# Mutating a nanobody against a RelE/ParE family toxin

The starting design is a 121-residue nanobody (VHH) set against a type II toxin-antitoxin system RelE/ParE family toxin from Gammaproteobacteria. All structures and binding outcomes here are computed predictions, not laboratory measurements.

Target sequence: MASYELKWKPSASRELRHLPPPVIASLTTLIEGLKDNPHPSGAKKMTGMQDIWRVREGDYRVVYRISGTILTVEIIRVGHRREIYR

Starting design: QVQLQESGGGLVQAGGSLRLSCAASRSLSYVLVMNWYRQPPGMQRELVATIHESGYTTYADSVKGRFTISRDRARNTVYLQMNSLKPEDTGVYYCNALIFNEDGTTLYNYWGQGTQVTVSS

Residues are numbered sequentially along each chain, not by an antibody scheme.

All three CDR loops meet the target. In CDR1, Leu32 rests on the target's helical residues Leu16 and Ile24. In CDR2, His52 touches target Pro21, Tyr56 covers Pro21 and Pro22, and Glu53 forms a salt bridge with Arg17. In CDR3, Phe100 lies against target Trp8, Ser13, Leu16 and Arg17, and the backbone of Gly104 hydrogen-bonds to Ser13. The binder's Thr105 touches target Pro10 and makes a backbone-to-backbone hydrogen bond with Trp8, which lies in a strand.

## Trial 1: H52F

The binder's His52, in CDR2, touches target Pro21. Is predicted binding lost with H52F?

Result: No, it is gained, by a large margin, and H52F is carried forward. Phe52 keeps Pro21 and also reaches target Ile24 and Ala25. All three are nonpolar, so a larger, more hydrophobic ring probably covers them better than polar histidine can.

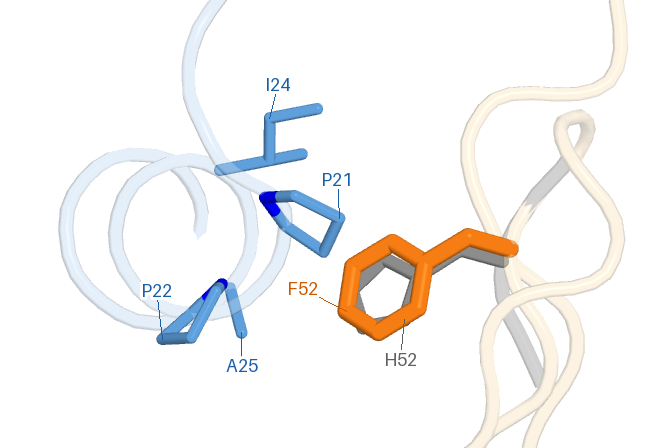
H52F beside target Pro21, Pro22, Ile24 and Ala25, with the old side chain gray, the new one orange and target residues blue. Here and below, any dashes link polar atoms that lie close in one sampled model; the description keeps to bonds found in a majority of the models.

## Trial 2: L32Y

With Phe52 in place, the binder's Leu32 in CDR1 contacts target Leu16, Arg17, Ile24 and Thr28. Does L32Y weaken predicted binding?

Result: Yes, it does, severely. The complex can no longer be modelled with confidence, so there are no reliable new contacts to read. Tyrosine may be too bulky for the space leucine occupies.

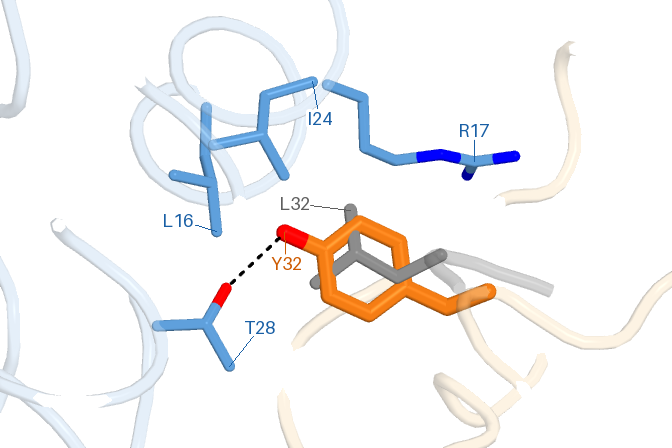
L32Y with target Leu16, Arg17, Ile24 and Thr28.

## Trial 3: L32T

Threonine, smaller and partly polar, replaces the same leucine beside target Leu16 and Ile24. Is the prediction a gain, a loss or no change from L32T?

Result: A large loss. Again the binder's placement is uncertain. Threonine probably falls short of the nonpolar surface that leucine reaches, and brings a hydroxyl that is costly to bury.

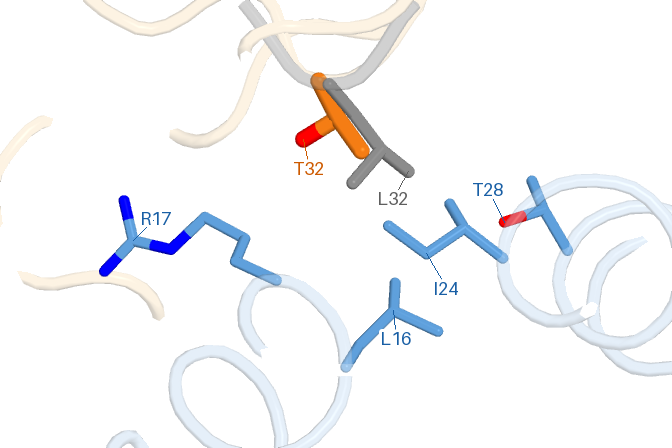
L32T shown against target Leu16, Arg17, Ile24 and Thr28.

## Trial 4: L32Q

Glutamine is near Leu32 in size but ends in an amide. Assuming the L32Q variant were built, would it be expected to beat the best design so far at binding the target?

Result: Probably not; it would fall far short. No dependable binding arrangement emerges. Similar size seems insufficient, perhaps because target Leu16 and Ile24 offer an amide no side-chain hydrogen bonds.

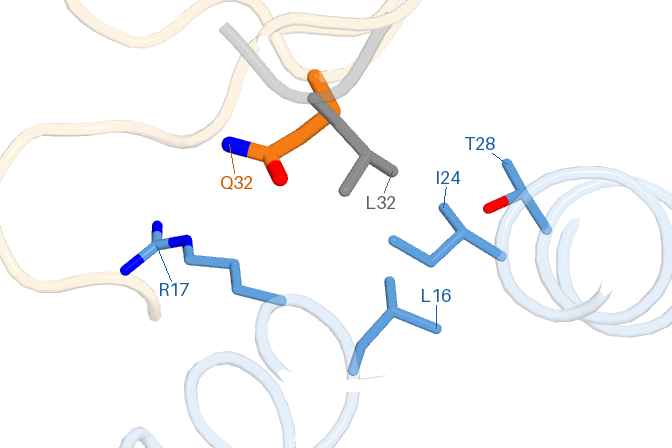
L32Q near target Leu16, Arg17, Ile24 and Thr28.

## Trial 5: L32P

Proline is nonpolar like Leu32, which spans target Leu16, Arg17, Ile24 and Thr28, but its side chain loops back onto the backbone. Does the L32P variant lose predicted affinity for the target?

Result: Yes, a great deal is lost. Pro32 only grazes Arg17 and Ile24, and a new contact between the binder's Tyr30 and target Arg17 does not compensate. Proline likely lacks the reach, and may also reshape CDR1.

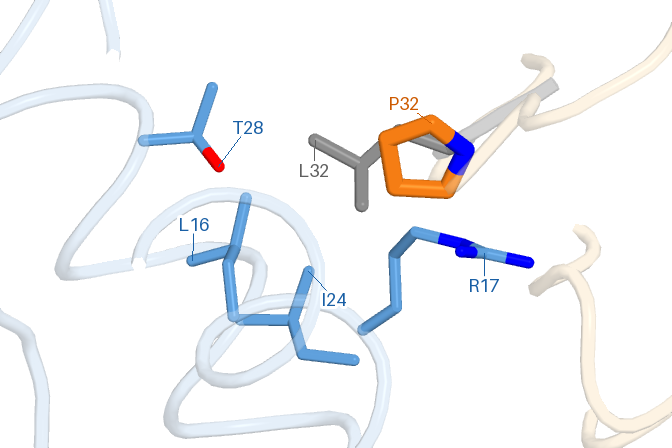
L32P alongside target Leu16, Arg17, Ile24 and Thr28.

## Trial 6: L98G

The binder's Leu98, in CDR3, only brushes target Thr28, and glycine removes its side chain. Does L98G weaken or strengthen the modelled association with the target?

Result: It weakens it greatly. Gly98 has no lasting contact with the target. Elsewhere, the binder's Leu32 loses target Thr28, Phe52 loses Ala25 and Leu107 loses Trp8. These scattered losses suggest that Leu98 supports the binding loops.

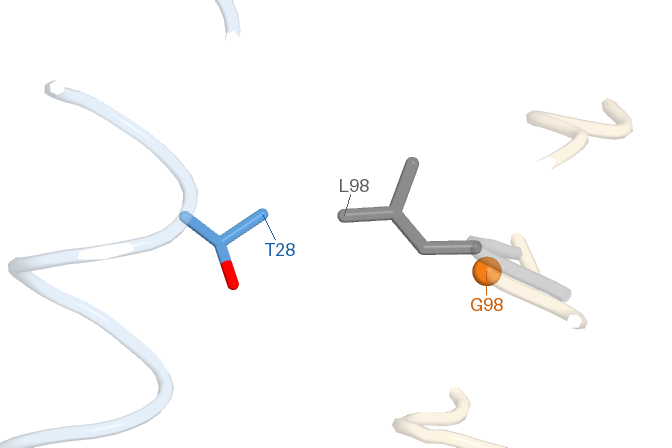
L98G with target Thr28.

## Trial 7: T105I

The binder's Thr105, in CDR3, touches target Pro10 and pairs its backbone with Trp8. Is predicted binding lost with T105I?

Result: Yes, it declines. Ile105 keeps both interactions, so the contacts do not explain the drop. Threonine's small size or its hydroxyl may suit the loop better.

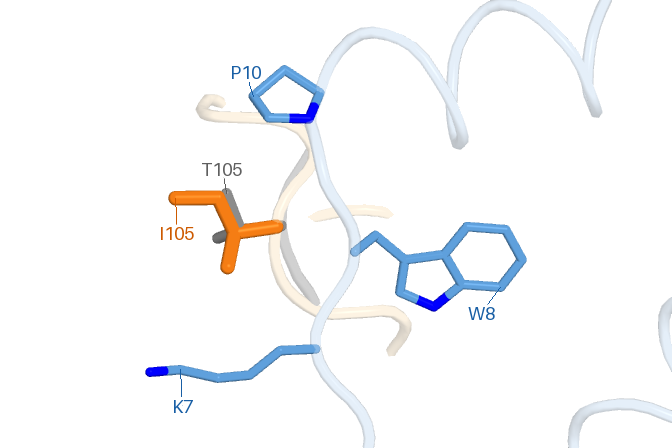
T105I beside target Lys7, Trp8 and Pro10.

## Trial 8: L32E

Glutamate puts a negative charge where the binder's Leu32 meets target Leu16, Ile24, Thr28 and the positively charged Arg17. Does L32E weaken predicted binding?

Result: Yes, sharply. The binder finds no trustworthy position on the target. Any attraction to Arg17 is probably outweighed by placing a charge against nonpolar side chains, consistent with the other polar replacements here.

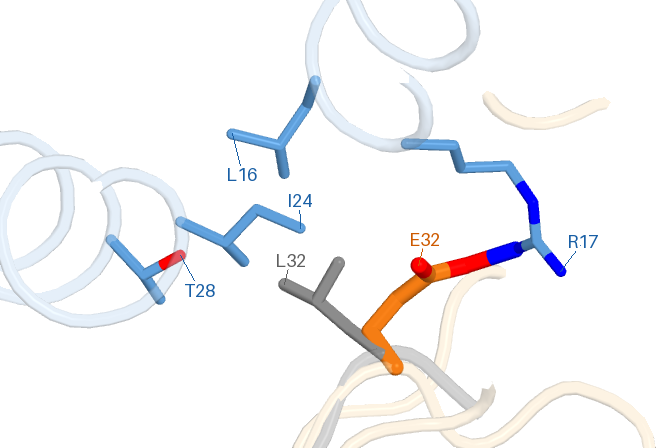
L32E with target Leu16, Arg17, Ile24 and Thr28.

## Trial 9: N109R

The binder's Asn109, in CDR3, makes only a glancing contact with target Glu32. Gain, loss or no change in predicted binding from N109R?

Result: Gain, and N109R joins H52F in the best design so far. Arg109 forms a salt bridge with Glu32, presumably because it has the length and positive charge that asparagine lacks. The gain comes even though the binder's Leu32 loses target Thr28 and Leu107 loses Trp8.

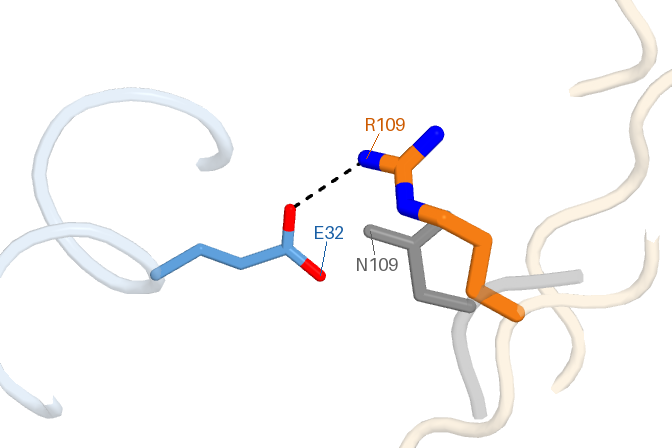
N109R with target Glu32.

## Trial 10: T105Y

An aromatic ring replaces the binder's Thr105, next to target Trp8 and Pro10. If the T105Y variant were made, would it be expected to outdo the best design so far?

Result: Probably not; it would trail far behind. The backbone bond to Trp8 and the Pro10 contact both remain, leaving no visible cause. Tyrosine has a hydroxyl too, so size may matter more than that group alone.

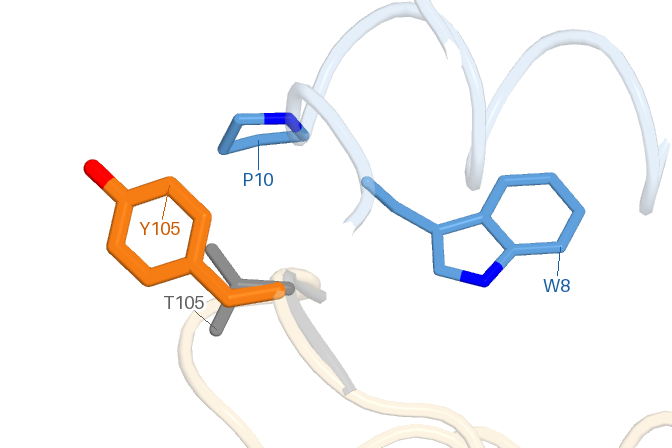
T105Y beside target Trp8 and Pro10.

## Trial 11: S54W

The binder's Ser54, in CDR2, lightly touches target Pro21. Does the S54W variant lose predicted affinity for the target?

Result: Yes, and the loss is large. Trp54 merely trades that faint contact for another with target Arg17. The big ring finds little to rest on and may disturb CDR2, though the contacts alone do not account for such a drop.

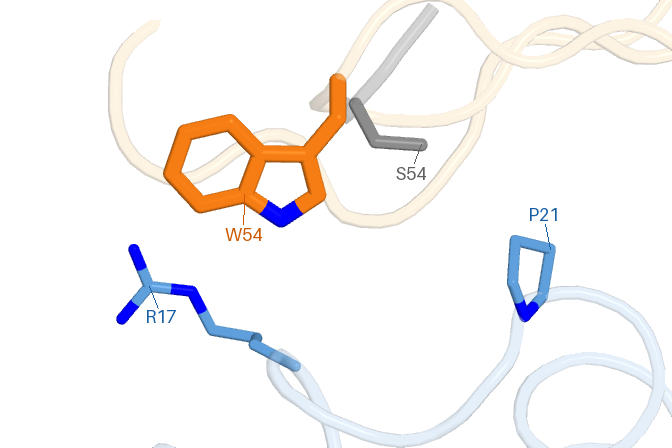
S54W near target Arg17 and Pro21.

## Trial 12: L98I

The binder's Leu98 now skims target Thr28 and Glu32. Isoleucine has the same atoms but branches closer to the backbone. Does L98I weaken or strengthen the modelled association?

Result: It weakens it. Ile98 holds no consistent contact with the target. Taken with the larger loss from glycine, this suggests that both the bulk and the shape of leucine help position the loops.

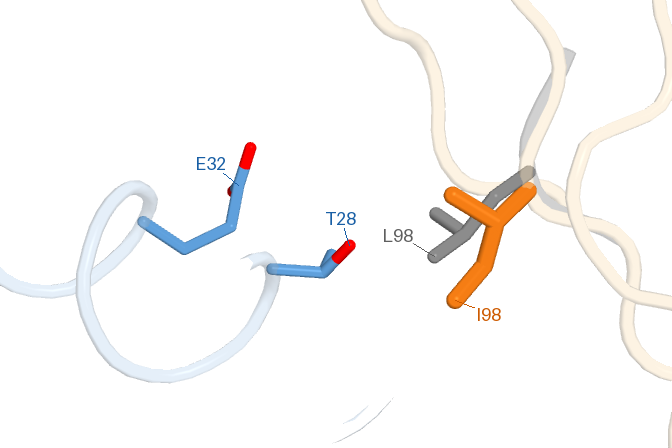
L98I with target Thr28 and Glu32.

## Trial 13: G104D

The binder's Gly104, in CDR3, hydrogen-bonds through its backbone to target Ser13. Is predicted binding lost with G104D?

Result: Yes, binding declines. Yet Asp104 keeps that bond, touches target Pro10 and adds a salt bridge with Arg17, so the contacts point the other way. The loop may need a backbone shape that glycine adopts more easily, or the carboxylate may pay too much to shed its water.

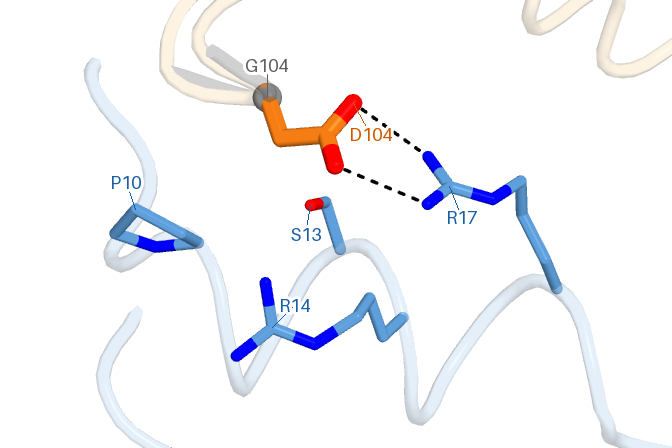
G104D among target Pro10, Ser13, Arg14 and Arg17.

## Trial 14: V33F

The binder's Val33, in CDR1, makes no sustained contact with the target. Does V33F weaken predicted binding?

Result: No, it strengthens it, and V33F is carried forward with H52F and N109R. Phe33 settles against target Ile24, Ala25 and Thr28. Its ring apparently bridges a gap that valine cannot, extending the hydrophobic cover provided by the binder's Leu32 and Phe52.

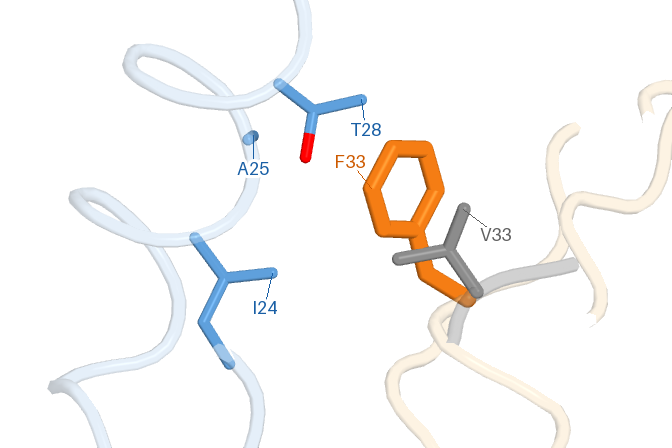
V33F with target Ile24, Ala25 and Thr28.

## Trial 15: T105F

Phenylalanine, a ring without a hydroxyl, replaces the binder's Thr105 beside target Trp8 and Pro10. Is the predicted effect of T105F a gain, a loss or no change?

Result: A large loss. Phe105 preserves the backbone bond and the Pro10 contact, but the binder's Phe33 loses target Ala25. The cause remains unclear, although all three larger replacements fit the idea that bulk here is unwelcome.

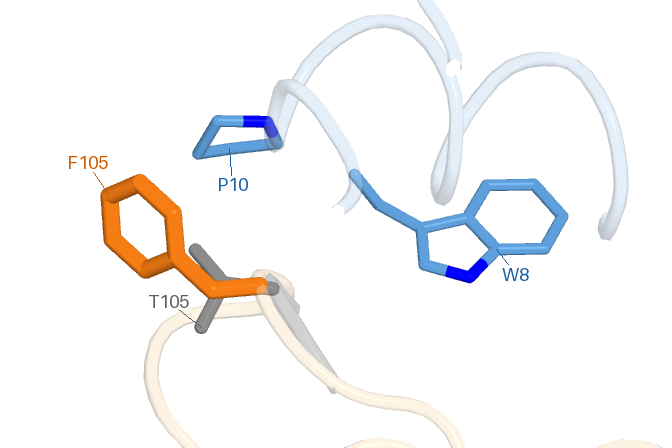
T105F beside target Trp8 and Pro10.

## Trial 16: F52M

The binder's Phe52 covers target Pro21, Ile24 and Ala25. Methionine is also hydrophobic, but slender and flexible. Assuming the F52M variant were built, would it be expected to beat the best design so far?

Result: Probably not; it would fall far short. Met52 keeps Pro21 and Ile24 but misses Ala25, while the binder's Leu32 gains target Thr28 and loses Arg17. Together with histidine's showing, this suggests the site favors a broad, nonpolar ring.

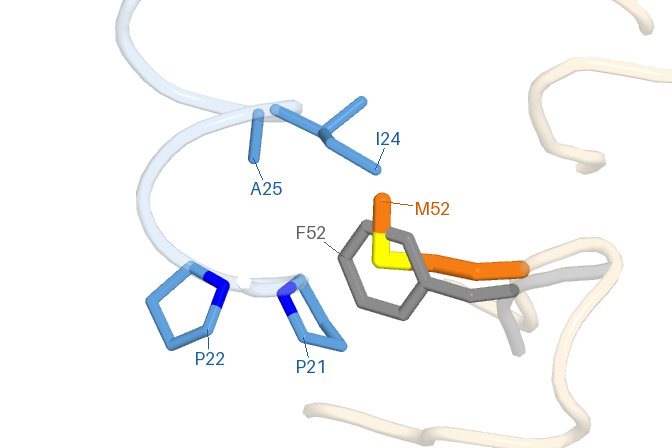
F52M near target Pro21, Pro22, Ile24 and Ala25.

## The final design

The best design overall carries V33F, H52F and N109R. It is predicted to bind far better than the starting design, and its interface is modelled with confidence.

Final sequence: QVQLQESGGGLVQAGGSLRLSCAASRSLSYVLFMNWYRQPPGMQRELVATIFESGYTTYADSVKGRFTISRDRARNTVYLQMNSLKPEDTGVYYCNALIFNEDGTTLYRYWGQGTQVTVSS

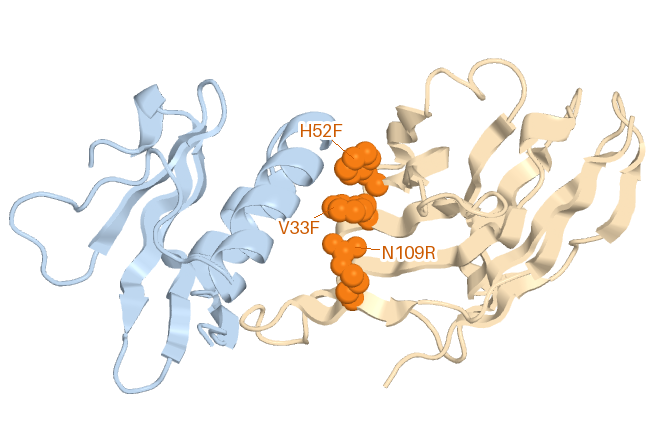
The whole final complex, with the target pale blue, the binder pale orange and the side chains changed by V33F, H52F and N109R as orange spheres.

## What this target wants from a binder

The predictions favor hydrophobic cover of the target's helical surface at Leu16, Pro21, Ile24, Ala25 and Thr28. The binder supplies it with leucine at 32 and phenylalanines at 33 and 52. Its Tyr56 over target Pro21 and Pro22, and Phe100 against Trp8, Ser13, Leu16 and Arg17, also carry the interface, though neither was varied.

In CDR3, the predictions favor glycine at 104 and threonine at 105, whose backbones bond to target Ser13 and Trp8, with the binder's Thr106 hydrogen-bonding to target Lys7. Leucine is preferred at 98 despite its slight contact. Arginine is favored at 109, near target Glu32, although that salt bridge is not among the final model's main contacts.

They argue against polar, charged, shorter or much bulkier residues at binder position 32, methionine or histidine at 52, tryptophan at 54, glycine or isoleucine at 98, and larger side chains at 105. They also disfavor aspartate at 104, where extra contacts come with weaker predicted binding.